Notes on a minibinder for a transketolase C-terminal domain

The target was a bacterial protein annotated as containing a transketolase C-terminal domain, and the stretch used may be one domain of it. Transketolases transfer two-carbon units between sugars.

Target sequence: MLGKANTLREGDDITLVSCGELGHHTLEAAKLLKEKGISAQVLDMATLKPFDEEAIIKAAKKTKAIITIEEHSVNGGLGATVSQIVCANHPVFVTTIGLPDQYLVTGNSLELFAHYGLDARGIAASAQELLNRISRSSS

The binder was a minibinder of 93 residues, built largely of helices.

Starting binder sequence: SEEARREFERKKRRFFRAYRELARYIKRIVDEGDLGAYSEEELSRLEAALLRAWSEAKSAAMAAGDEEYERLLSILRERAMEESRLLRRLMNR

Co-folded model of the target and the binder:
């Protein structure tokens, strides 16, 4: 259904939000996090317009942190939209993972994804780091 | 089994390759404005490659019991096919 998010994986500790083929890396990251005792919810956002605001608000109420993953600019995309909704409705920590704001003529490679943390290991590391920060802030 | 896991990984890679090729073709025509590159034959070829790769990857996901991947593969196939249909309508006006 257009505009409705798909829950690919349930989890209680952190929510990972992506679109399209990045769902592959996001699901693998969730499996890596499970090996470390971290339960990650994985959401696939169908579209940015229309956007499933209800799904994001529910995620913010369910987990204490959200990471968005996108292969384009971190400004004005998935991360910006999610941050705006979260801040307005149920504030939690949001971290955005993405590529620098520039046009890529030849397309993206796995090497580029690894460099900017868009692969499974990079996503898992960012999630771990964010949760560690939240833990330190609470003490 | 080990062979089933390797087969699943191979089928996933083939699916994402086909998915990217179709997406790249559509982006080239729609976003980059290369309308002269449009060909019904090429679009149909890319669609067929995607559907074959999807069918194989879905079967491998089922054999591996990976419901999360099975769901992701079906979602991506549906999106890619919808985008392809929209491009075809745009170009065949």
């Amino acid at each position: 259904m257009l505009g409705k998010a798909n829950t690919l994986r349930e989890g209680d500790d952190i929510t990972l939000v992506s679109c399209g083929e990045l769902g592959h890396h996001t699901l693998e990251a969730a499996k890596l996090l499970k090996e470390k005792g971290i339960s990650a919810q994985v959401l696939d956002m169908a579209t940015l317009k229309p956007f499933d605001e209800e799904a994001i608000i529910k995620a913010a109420k369910k987990t204490k942190a959200i990471i968005t993953i996108e292969e384009h600019s971190v400004n004005g995309g998935l991360g910006a939209t999610v941050s705006q909704i979260v801040c307005a409705n149920h504030p939690v920590f949001v971290t955005t993972i993405g590529l620098p704001d520039q046009y890529l003529v030849t397309g993206n490679s796995l090497e580029l994804f690894a460099h900017y943390g868009l692969d499974a290991r990079g996503i898992a590391a960012s999630a771990q780091e964010l949760l560690n920060r939240i833990s330190r802030s609470s003490s | 089994s080990e062979e089933a896991r390797r087969e699943f990984e191979r089928k996933k890679r083939r699916f994402f390759r086909a998915y990217r090729e179709l997406a790249r073709y559509i982006k080239r025509i729609v976003d980059e404005g290369d309308l002269g590159a449009y060909s019904e034959e090429e679009l149909s070829r890319l669609e067929a490659a995607l559907l074959r790769a999807w069918s194989e990857a879905k079967s491998a996901a089922m054999a591996a019991g990976d419901e999360e991947y099975e769901r992701l593969l079906s979602i991506l196939r549906e999106r890619a096919m919808e985008e392809s249909r929209l491009l075809r309508r745009l170009m065949n006006r």

Every structure and every binding change described here was computed; none was checked by experiment.

In the starting model, the binder's third helix did most of the work. It lay against a target helix carrying Glu21, Gly23, His24, Leu27, Glu28 and Lys31, and against nearby strands and loops. Binder Leu72 sat at the center, in contact with the target's Leu8, Gly23, His24 and Leu27. Around it, binder Glu68 paired with the target's Arg9, binder Tyr69 met His24, Leu27 and Glu28, binder Arg71 hydrogen-bonded to the backbone of Leu8, and binder Arg79 paired with Asp44. Binder Ile75 touched Asn6, and binder Leu76 touched Gly20. From the first helix, binder Phe16 and Arg20 reached the target's Glu21, and Phe16 also met His24. Binder Asp66, in a loop, formed a salt bridge with Lys31. Each step below changed the best sequence so far, called the parent sequence.

The first step combined Glu68Tyr, Tyr69Lys and Arg71Tyr, all on the third helix. Carrying these mutations, the binder was predicted to be severely impaired in binding relative to the parent sequence, which was kept. Glu68 had paired with the target's Arg9, Tyr69 had contacted His24, Leu27 and Glu28, and Arg71 had held the backbone of Leu8. None of the replacements settled into a reliable modelled position. One likely factor is that tyrosine at 68 has no negative charge to offer Arg9, but the three effects cannot be separated.

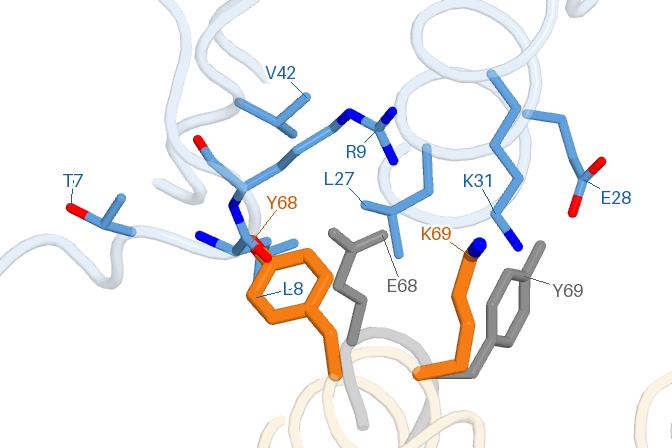
Glu68Tyr and Tyr69Lys laid onto the earlier pose, with the old side chains gray, the new ones orange and target residues including Arg9, Leu27 and Glu28 blue. Throughout, dashed lines are the polar contacts of just the one model drawn; only those that persist from model to model count as bonds in the text.

The next step paired Glu68Lys with Arg79Lys. With these mutations, the binder was predicted to grip the target far worse, and the parent sequence stayed. Glu68 had made a salt bridge with the target's Arg9, while Arg79 had made one with Asp44 and rested on Ala46. Neither lysine was placed with confidence. Lysine at 68 probably repels Arg9, since both are positive; lysine at 79 at least keeps the charge of arginine, though its own share of the loss is unknown.

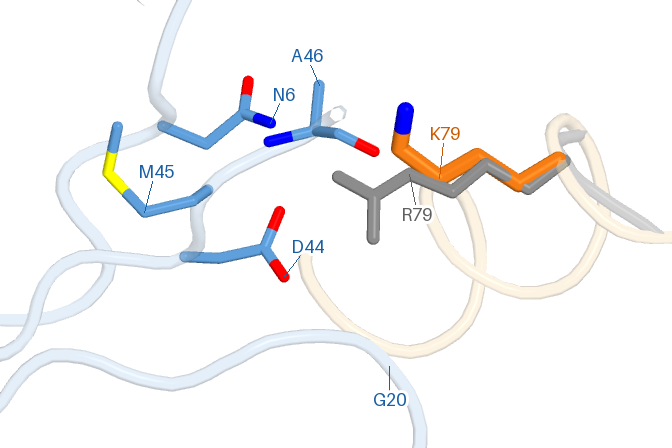
Arg79Lys laid onto the earlier pose, near the target's Asp44 and Ala46.

Glu68Asp then came alone. Looking at this mutation, the predicted binding verdict was neutral, so the parent sequence did not change. Aspartate kept the salt bridge with the target's Arg9 and the contact with Leu27. The shorter side chain still carries the negative charge, which is probably what matters most here.

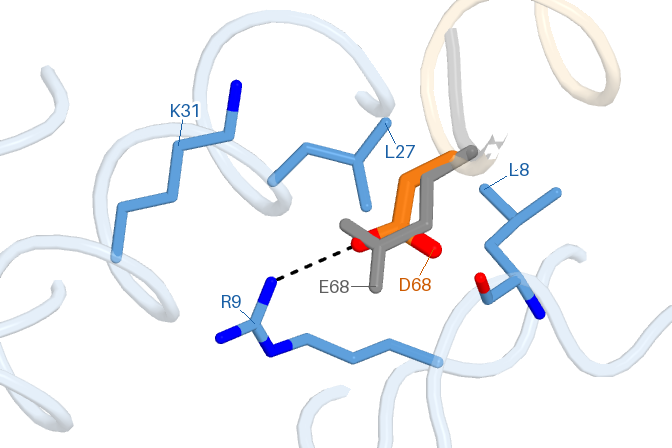
Glu68Asp beside the target's Arg9 and Leu27.

Position 68 changed again in the following step, as Glu68Met, together with Arg71Ser. The predicted effect on target engagement was a large reduction relative to the parent sequence, which was retained. The parent's Glu68 paired with the target's Arg9 and its Arg71 hydrogen-bonded to the backbone of Leu8; neither new side chain found a dependable position. Methionine is uncharged and cannot replace the salt bridge, a plausible part of the loss, although the serine may have contributed as well.

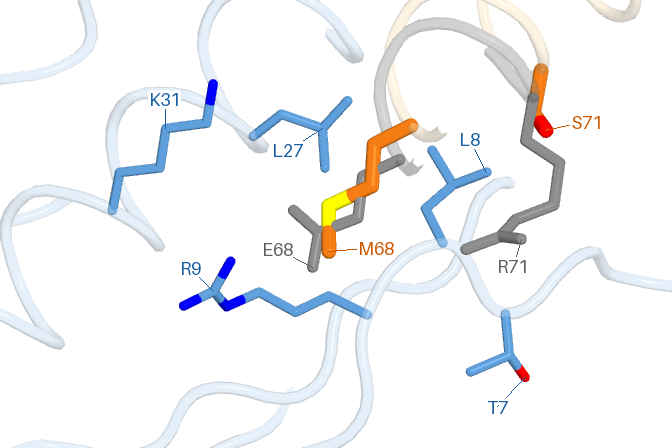
Glu68Met and Arg71Ser near the target's Leu8, Arg9 and Leu27.

Arg79Tyr was a single mutation near the far end of the contact surface. It was evaluated for its effect on predicted binding, and the call was neutral; the parent sequence stayed. Arginine's salt bridge with the target's Asp44 disappeared, but tyrosine hydrogen-bonded to Asn6 and Asp44 and still rested on Ala46. Binder Leu76 also gained a contact with Glu21. The new polar contacts may have made up for the lost charge pairing.

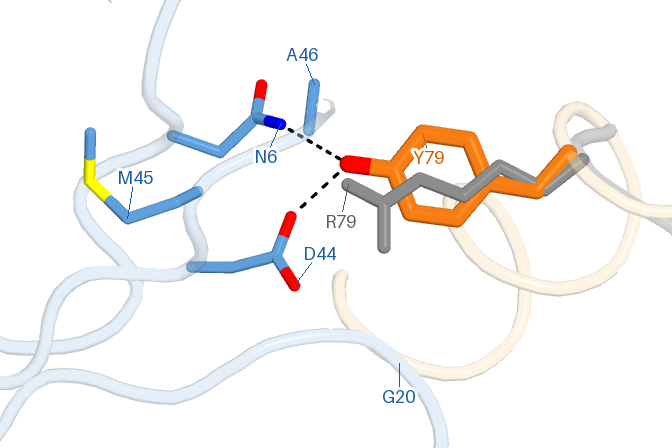
Arg79Tyr beside the target's Asn6, Asp44 and Ala46.

Leu76Ile exchanged one hydrophobic side chain for another of the same size but different shape. Predicted binding by this variant trailed that of the parent sequence, which was kept. Isoleucine still touched the target's Gly20, and binder Arg79 even gained a hydrogen bond to the backbone of Ala46. The listed contacts therefore do not explain the loss.

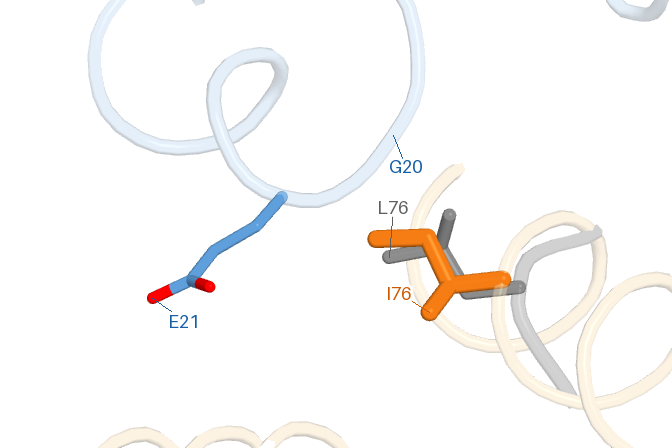
Leu76Ile beside the target's Gly20 and Glu21.

The same position was then cut back, as Leu76Ala. Carrying this mutation, the binder was predicted to be impaired in binding, and the parent sequence remained in place. Where leucine had touched the target's Gly20, alanine had no reliably modelled contact. Its side chain is much smaller, so it probably leaves part of that surface uncovered.

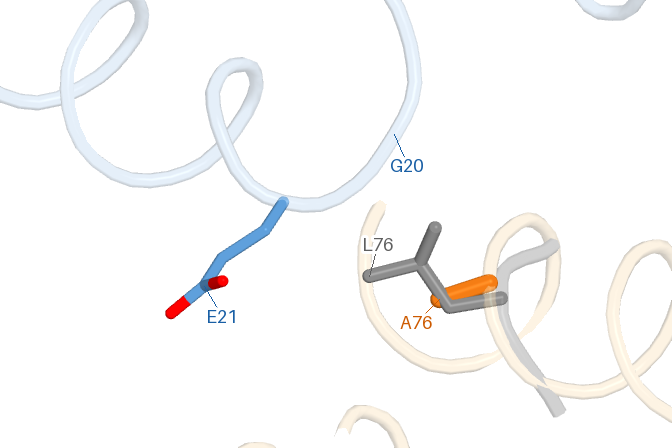
Leu76Ala beside the target's Gly20 and Glu21.

Glu68Asn, Tyr69His and Arg79Glu were introduced together next. With them, the binder was predicted to grip the target far worse, and the parent sequence was unchanged. The parent had salt bridges from Glu68 to the target's Arg9 and from Arg79 to Asp44, with Tyr69 against His24, Leu27 and Glu28. None of the three new side chains was confidently placed. Glutamate at 79 would put a negative charge near Asp44, which is likely unfavorable, but the set does not show how the damage was shared.

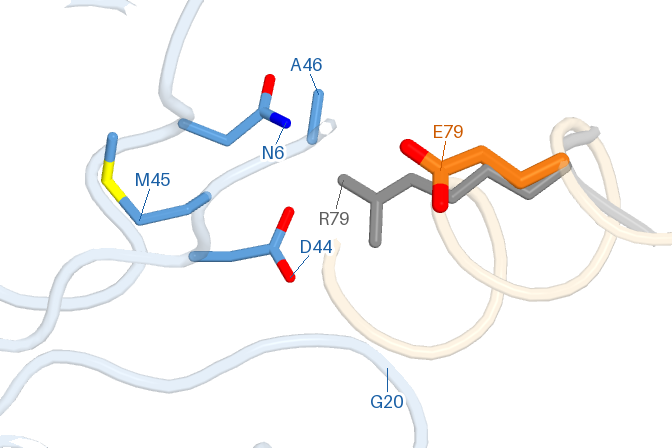
Arg79Glu laid onto the earlier pose, near the target's Asp44 and Ala46.

Tyr69His was next made by itself. Looking at this mutation, the predicted binding verdict was favorable, and the variant became the new parent sequence. Tyrosine had hydrogen-bonded to the target's His24 and Glu28 and packed against His24, Leu27 and Glu28. Histidine kept a hydrogen bond to His24 and the packing on Leu27 and Glu28. That is no richer a set of contacts, so the contacts alone do not account for the gain. The result does suggest that histidine was not what sank the previous combination.

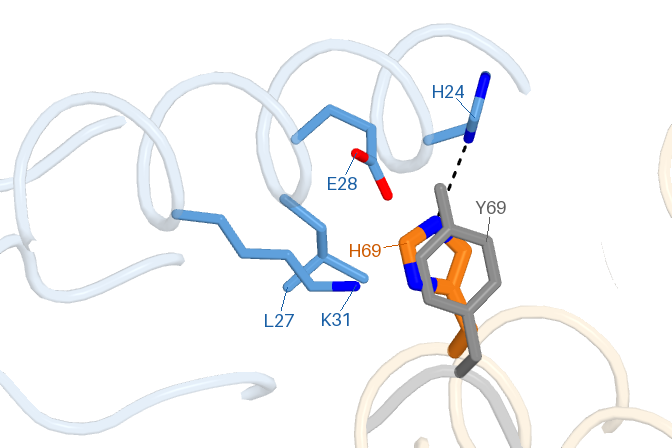
Tyr69His beside the target's His24, Leu27 and Glu28.

Ile75Glu placed a charged side chain in the middle of the third helix. The predicted effect on target engagement was a reduction relative to the parent sequence, which stayed as it was. Both isoleucine and glutamate touched the target's Asn6. The difference may lie in the cost of burying a charge where a hydrophobic side chain had been.

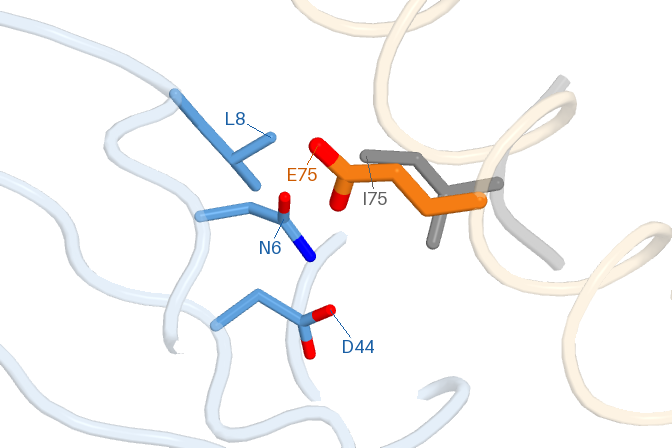
Ile75Glu near the target's Asn6, Leu8 and Asp44.

Arg24His lay on the first helix, at the margin of the complex. It was evaluated for its effect on predicted binding, and the call was neutral, leaving the parent sequence in place. The arginine had only a marginal contact with the target's Thr106, and the histidine had no lasting one. With so little contact to lose, a small effect is unsurprising.

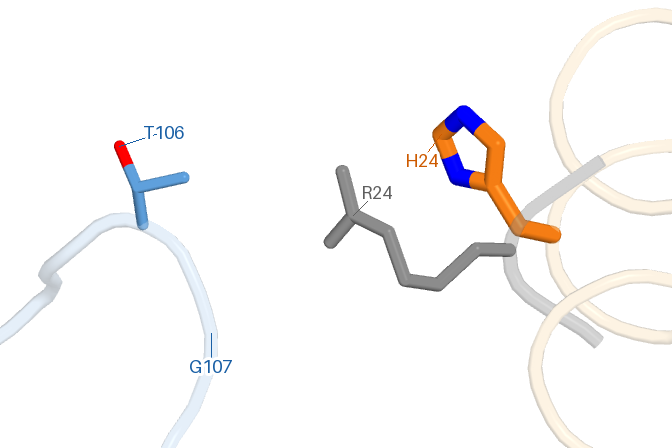
Arg24His near the target's Thr106 and Gly107.

The next step joined Glu68Asp to Ile75Val. Predicted binding by this variant surpassed that of the parent sequence, and both mutations were carried forward. Asp68 kept the salt bridge with the target's Arg9 and the contact with Leu27, Val75 still touched Asn6, and binder Glu82 gained a contact with Leu2. Glu68Asp alone had been neutral in the earlier Tyr69 background, so valine may have helped, but it was never tested by itself.

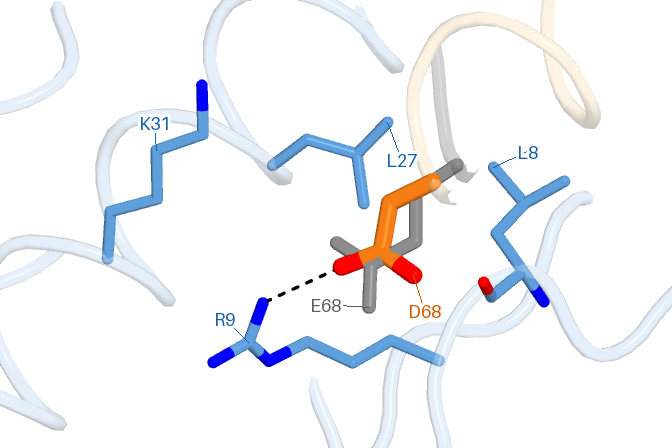
Glu68Asp beside the target's Arg9 and Leu27.

Leu72Val shortened the side chain at the center of the interface. Carrying it, the binder was predicted to be severely impaired in binding, and the parent sequence held. Leucine had contacted the target's Leu8, Gly23, His24 and Leu27; valine could not be placed with confidence. Valine is smaller and probably fills this hydrophobic spot poorly.

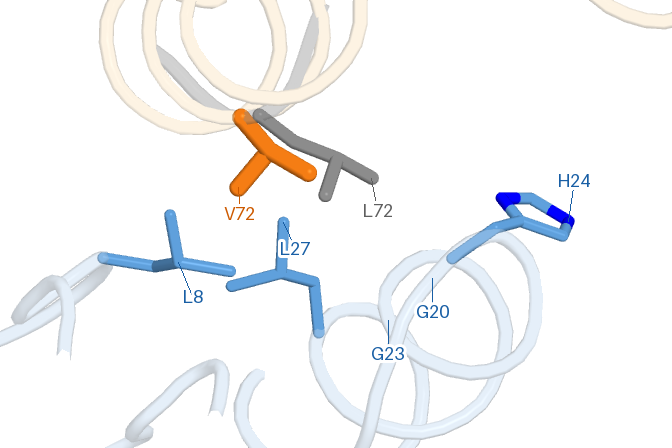
Leu72Val laid onto the earlier pose, among the target's Leu8, Gly23, His24 and Leu27.

Phe16Pro fell within the first helix. With this mutation, the binder was predicted to grip the target far worse, and the parent sequence was retained. Phenylalanine had met the target's Glu21 and His24, whereas proline met only Glu21. Nearby, binder Lys12 lost its hydrogen bond to His24 and binder Arg20 its packing on Glu21, although binder His69 gained a contact with His24. Proline tends to disrupt helices, which may explain why its neighbors suffered too.

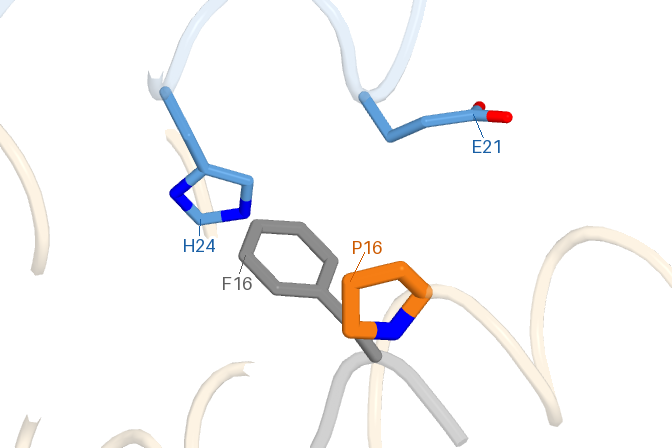
Phe16Pro beside the target's Glu21 and His24.

Lys11Arg, Lys27Arg and Glu78Ala were changed together. Looking at these mutations, the predicted binding verdict was neutral, and the parent sequence stayed. None of the three positions had a lasting contact with the target before or after, which fits the result.

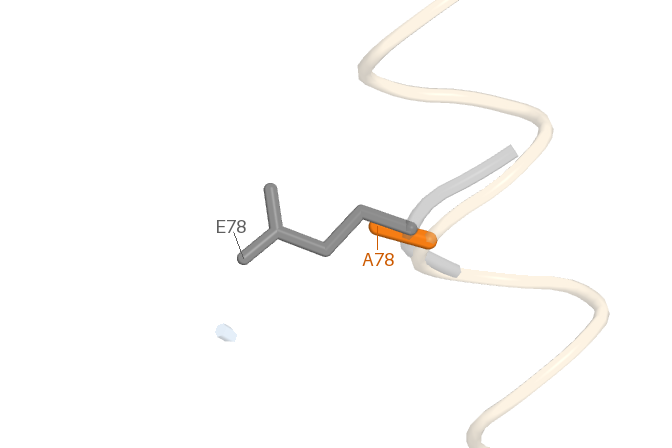
Glu78Ala, with no target residue close enough to be drawn.

Val75Leu, Arg79Tyr and Leu86Ala formed the next set. The predicted effect on target engagement was a large reduction relative to the parent sequence, which was kept. Leu75 still touched the target's Asn6. Tyr79 hydrogen-bonded to Asn6 and Asp44 and packed on Leu2 and Ala46, in place of arginine's salt bridge with Asp44. Ala86 lost a marginal contact with Leu2. Arg79Tyr had been neutral alone in an earlier parent, so suspicion falls on the other two or on the combination, but the contacts do not settle it.

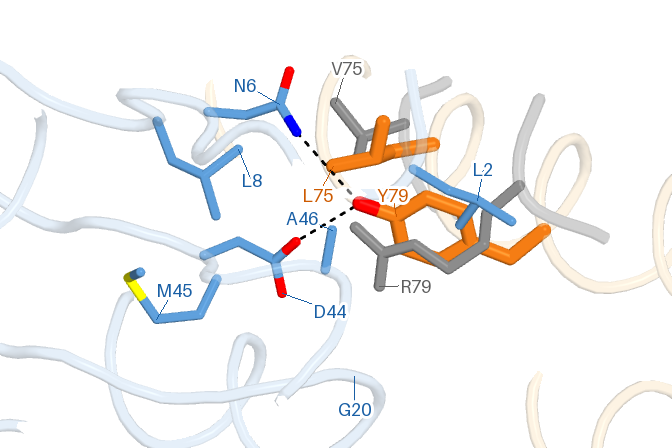
Val75Leu and Arg79Tyr near the target's Leu2, Asn6, Asp44 and Ala46.

Lys12Val, Asp66Glu and Leu72Gln followed. They were evaluated for their effect on predicted binding, and the call was strongly unfavorable; the parent sequence did not change. Lys12 had hydrogen-bonded to the target's His24, Asp66 had paired with Lys31, and Leu72 had filled the central hydrophobic contact. None of the replacements had a reliable position. Polar glutamine is probably a poor substitute among Leu8 and Leu27, though the other two may share the blame.

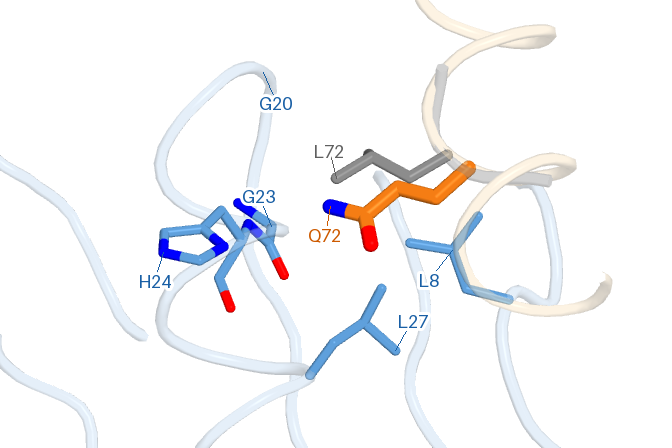
Leu72Gln laid onto the earlier pose, among the target's Leu8, Gly23, His24 and Leu27.

His69Glu, Arg71Glu and Leu72Phe altered three neighboring contact positions. Predicted binding by this variant trailed far behind that of the parent sequence, which remained. His69 had met the target's His24, Leu27 and Glu28, Arg71 had held the backbone of Leu8, and Leu72 had sat at the center. All three new side chains lacked a trustworthy position. Glutamate at 69 would probably be repelled by Glu28, but the separate contributions are unknown.

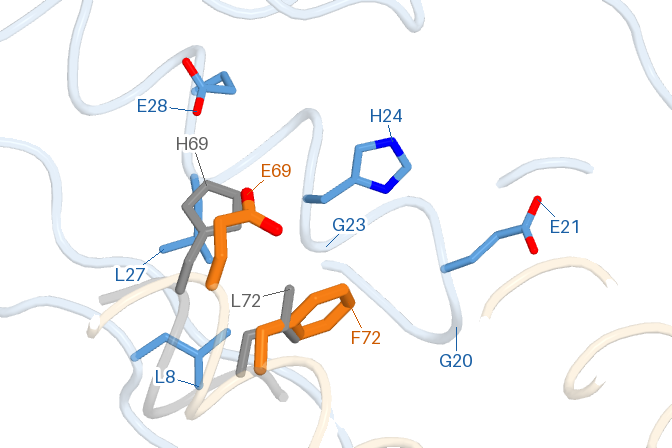
His69Glu and Leu72Phe near the target's Leu8, His24, Leu27 and Glu28.

Lys12Glu, Arg24Glu and Trp54Tyr were then combined. Carrying them, the binder was predicted to be improved in binding relative to the parent sequence, and all three were carried forward. Glu12 kept lysine's hydrogen bond to the target's His24 and its packing there, while positions 24 and 54 had no lasting target contact before or after. Elsewhere, binder Arg5 formed a salt bridge with Glu28, despite lying near the positive Lys31, and binder His69 gained a hydrogen bond to Glu28. These new contacts may underlie the gain, but no single mutation can be credited.

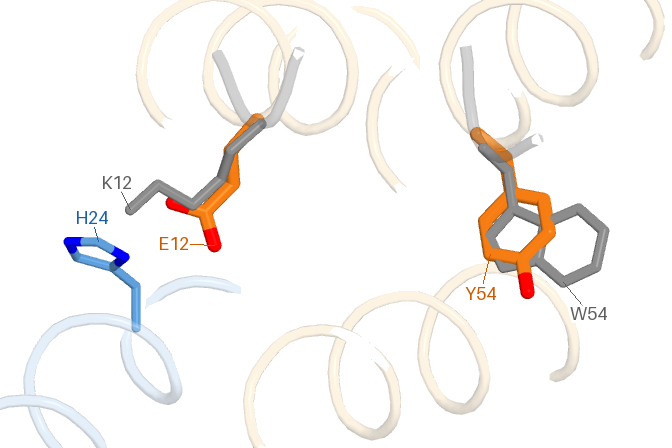
Lys12Glu and Trp54Tyr, with the target's His24.

This last variant was the best of the series, and it was predicted to bind far better than the starting design. It carries Lys12Glu, Arg24Glu, Trp54Tyr, Glu68Asp, Tyr69His and Ile75Val.

Final binder sequence: SEEARREFERKERRFFRAYRELAEYIKRIVDEGDLGAYSEEELSRLEAALLRAYSEAKSAAMAAGDEDHERLLSVLRERAMEESRLLRRLMNR

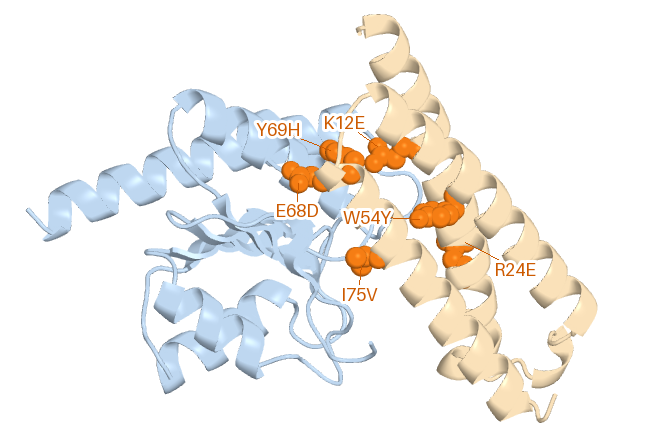
The whole final complex, with the target pale blue, the binder pale orange and the side chains that differ from the start shown as orange spheres.

Taken together, the predictions favor a binder whose third helix sets a hydrophobic center within a ring of matched charges and polar groups. Position 72 wants leucine: valine alone was costly, and glutamine and phenylalanine appeared only in failed sets. Position 76 also wants leucine, since both isoleucine and alanine weakened predicted binding. Position 75 suits isoleucine or valine, not glutamate; leucine there is doubtful, having been seen only in a failed combination.

Position 68 should be negative to meet the target's Arg9, and aspartate or glutamate will serve. Lysine, methionine, asparagine and tyrosine all appeared there in strongly weakened variants, though never alone. At 69, histidine was preferred to tyrosine, while lysine and glutamate occurred only in failed sets. Arginine at 71 is best kept for its bond to the backbone of Leu8, with the caution that its replacements were always tested in company. At 79, arginine and tyrosine looked equivalent when exchanged alone, whereas lysine and glutamate remain suspect.

On the first helix, phenylalanine at 16 should stay and proline should be avoided. Glutamate at 12 is compatible with the best design, but its own effect was not isolated. Aspartate at 66, facing Lys31, is a sensible one to keep. Positions without lasting target contact, such as 11, 27 and 78, tolerated change and offer room for other needs. Above all, the predictions advise against placing a positive charge opposite Arg9 or shrinking the leucines that meet the target.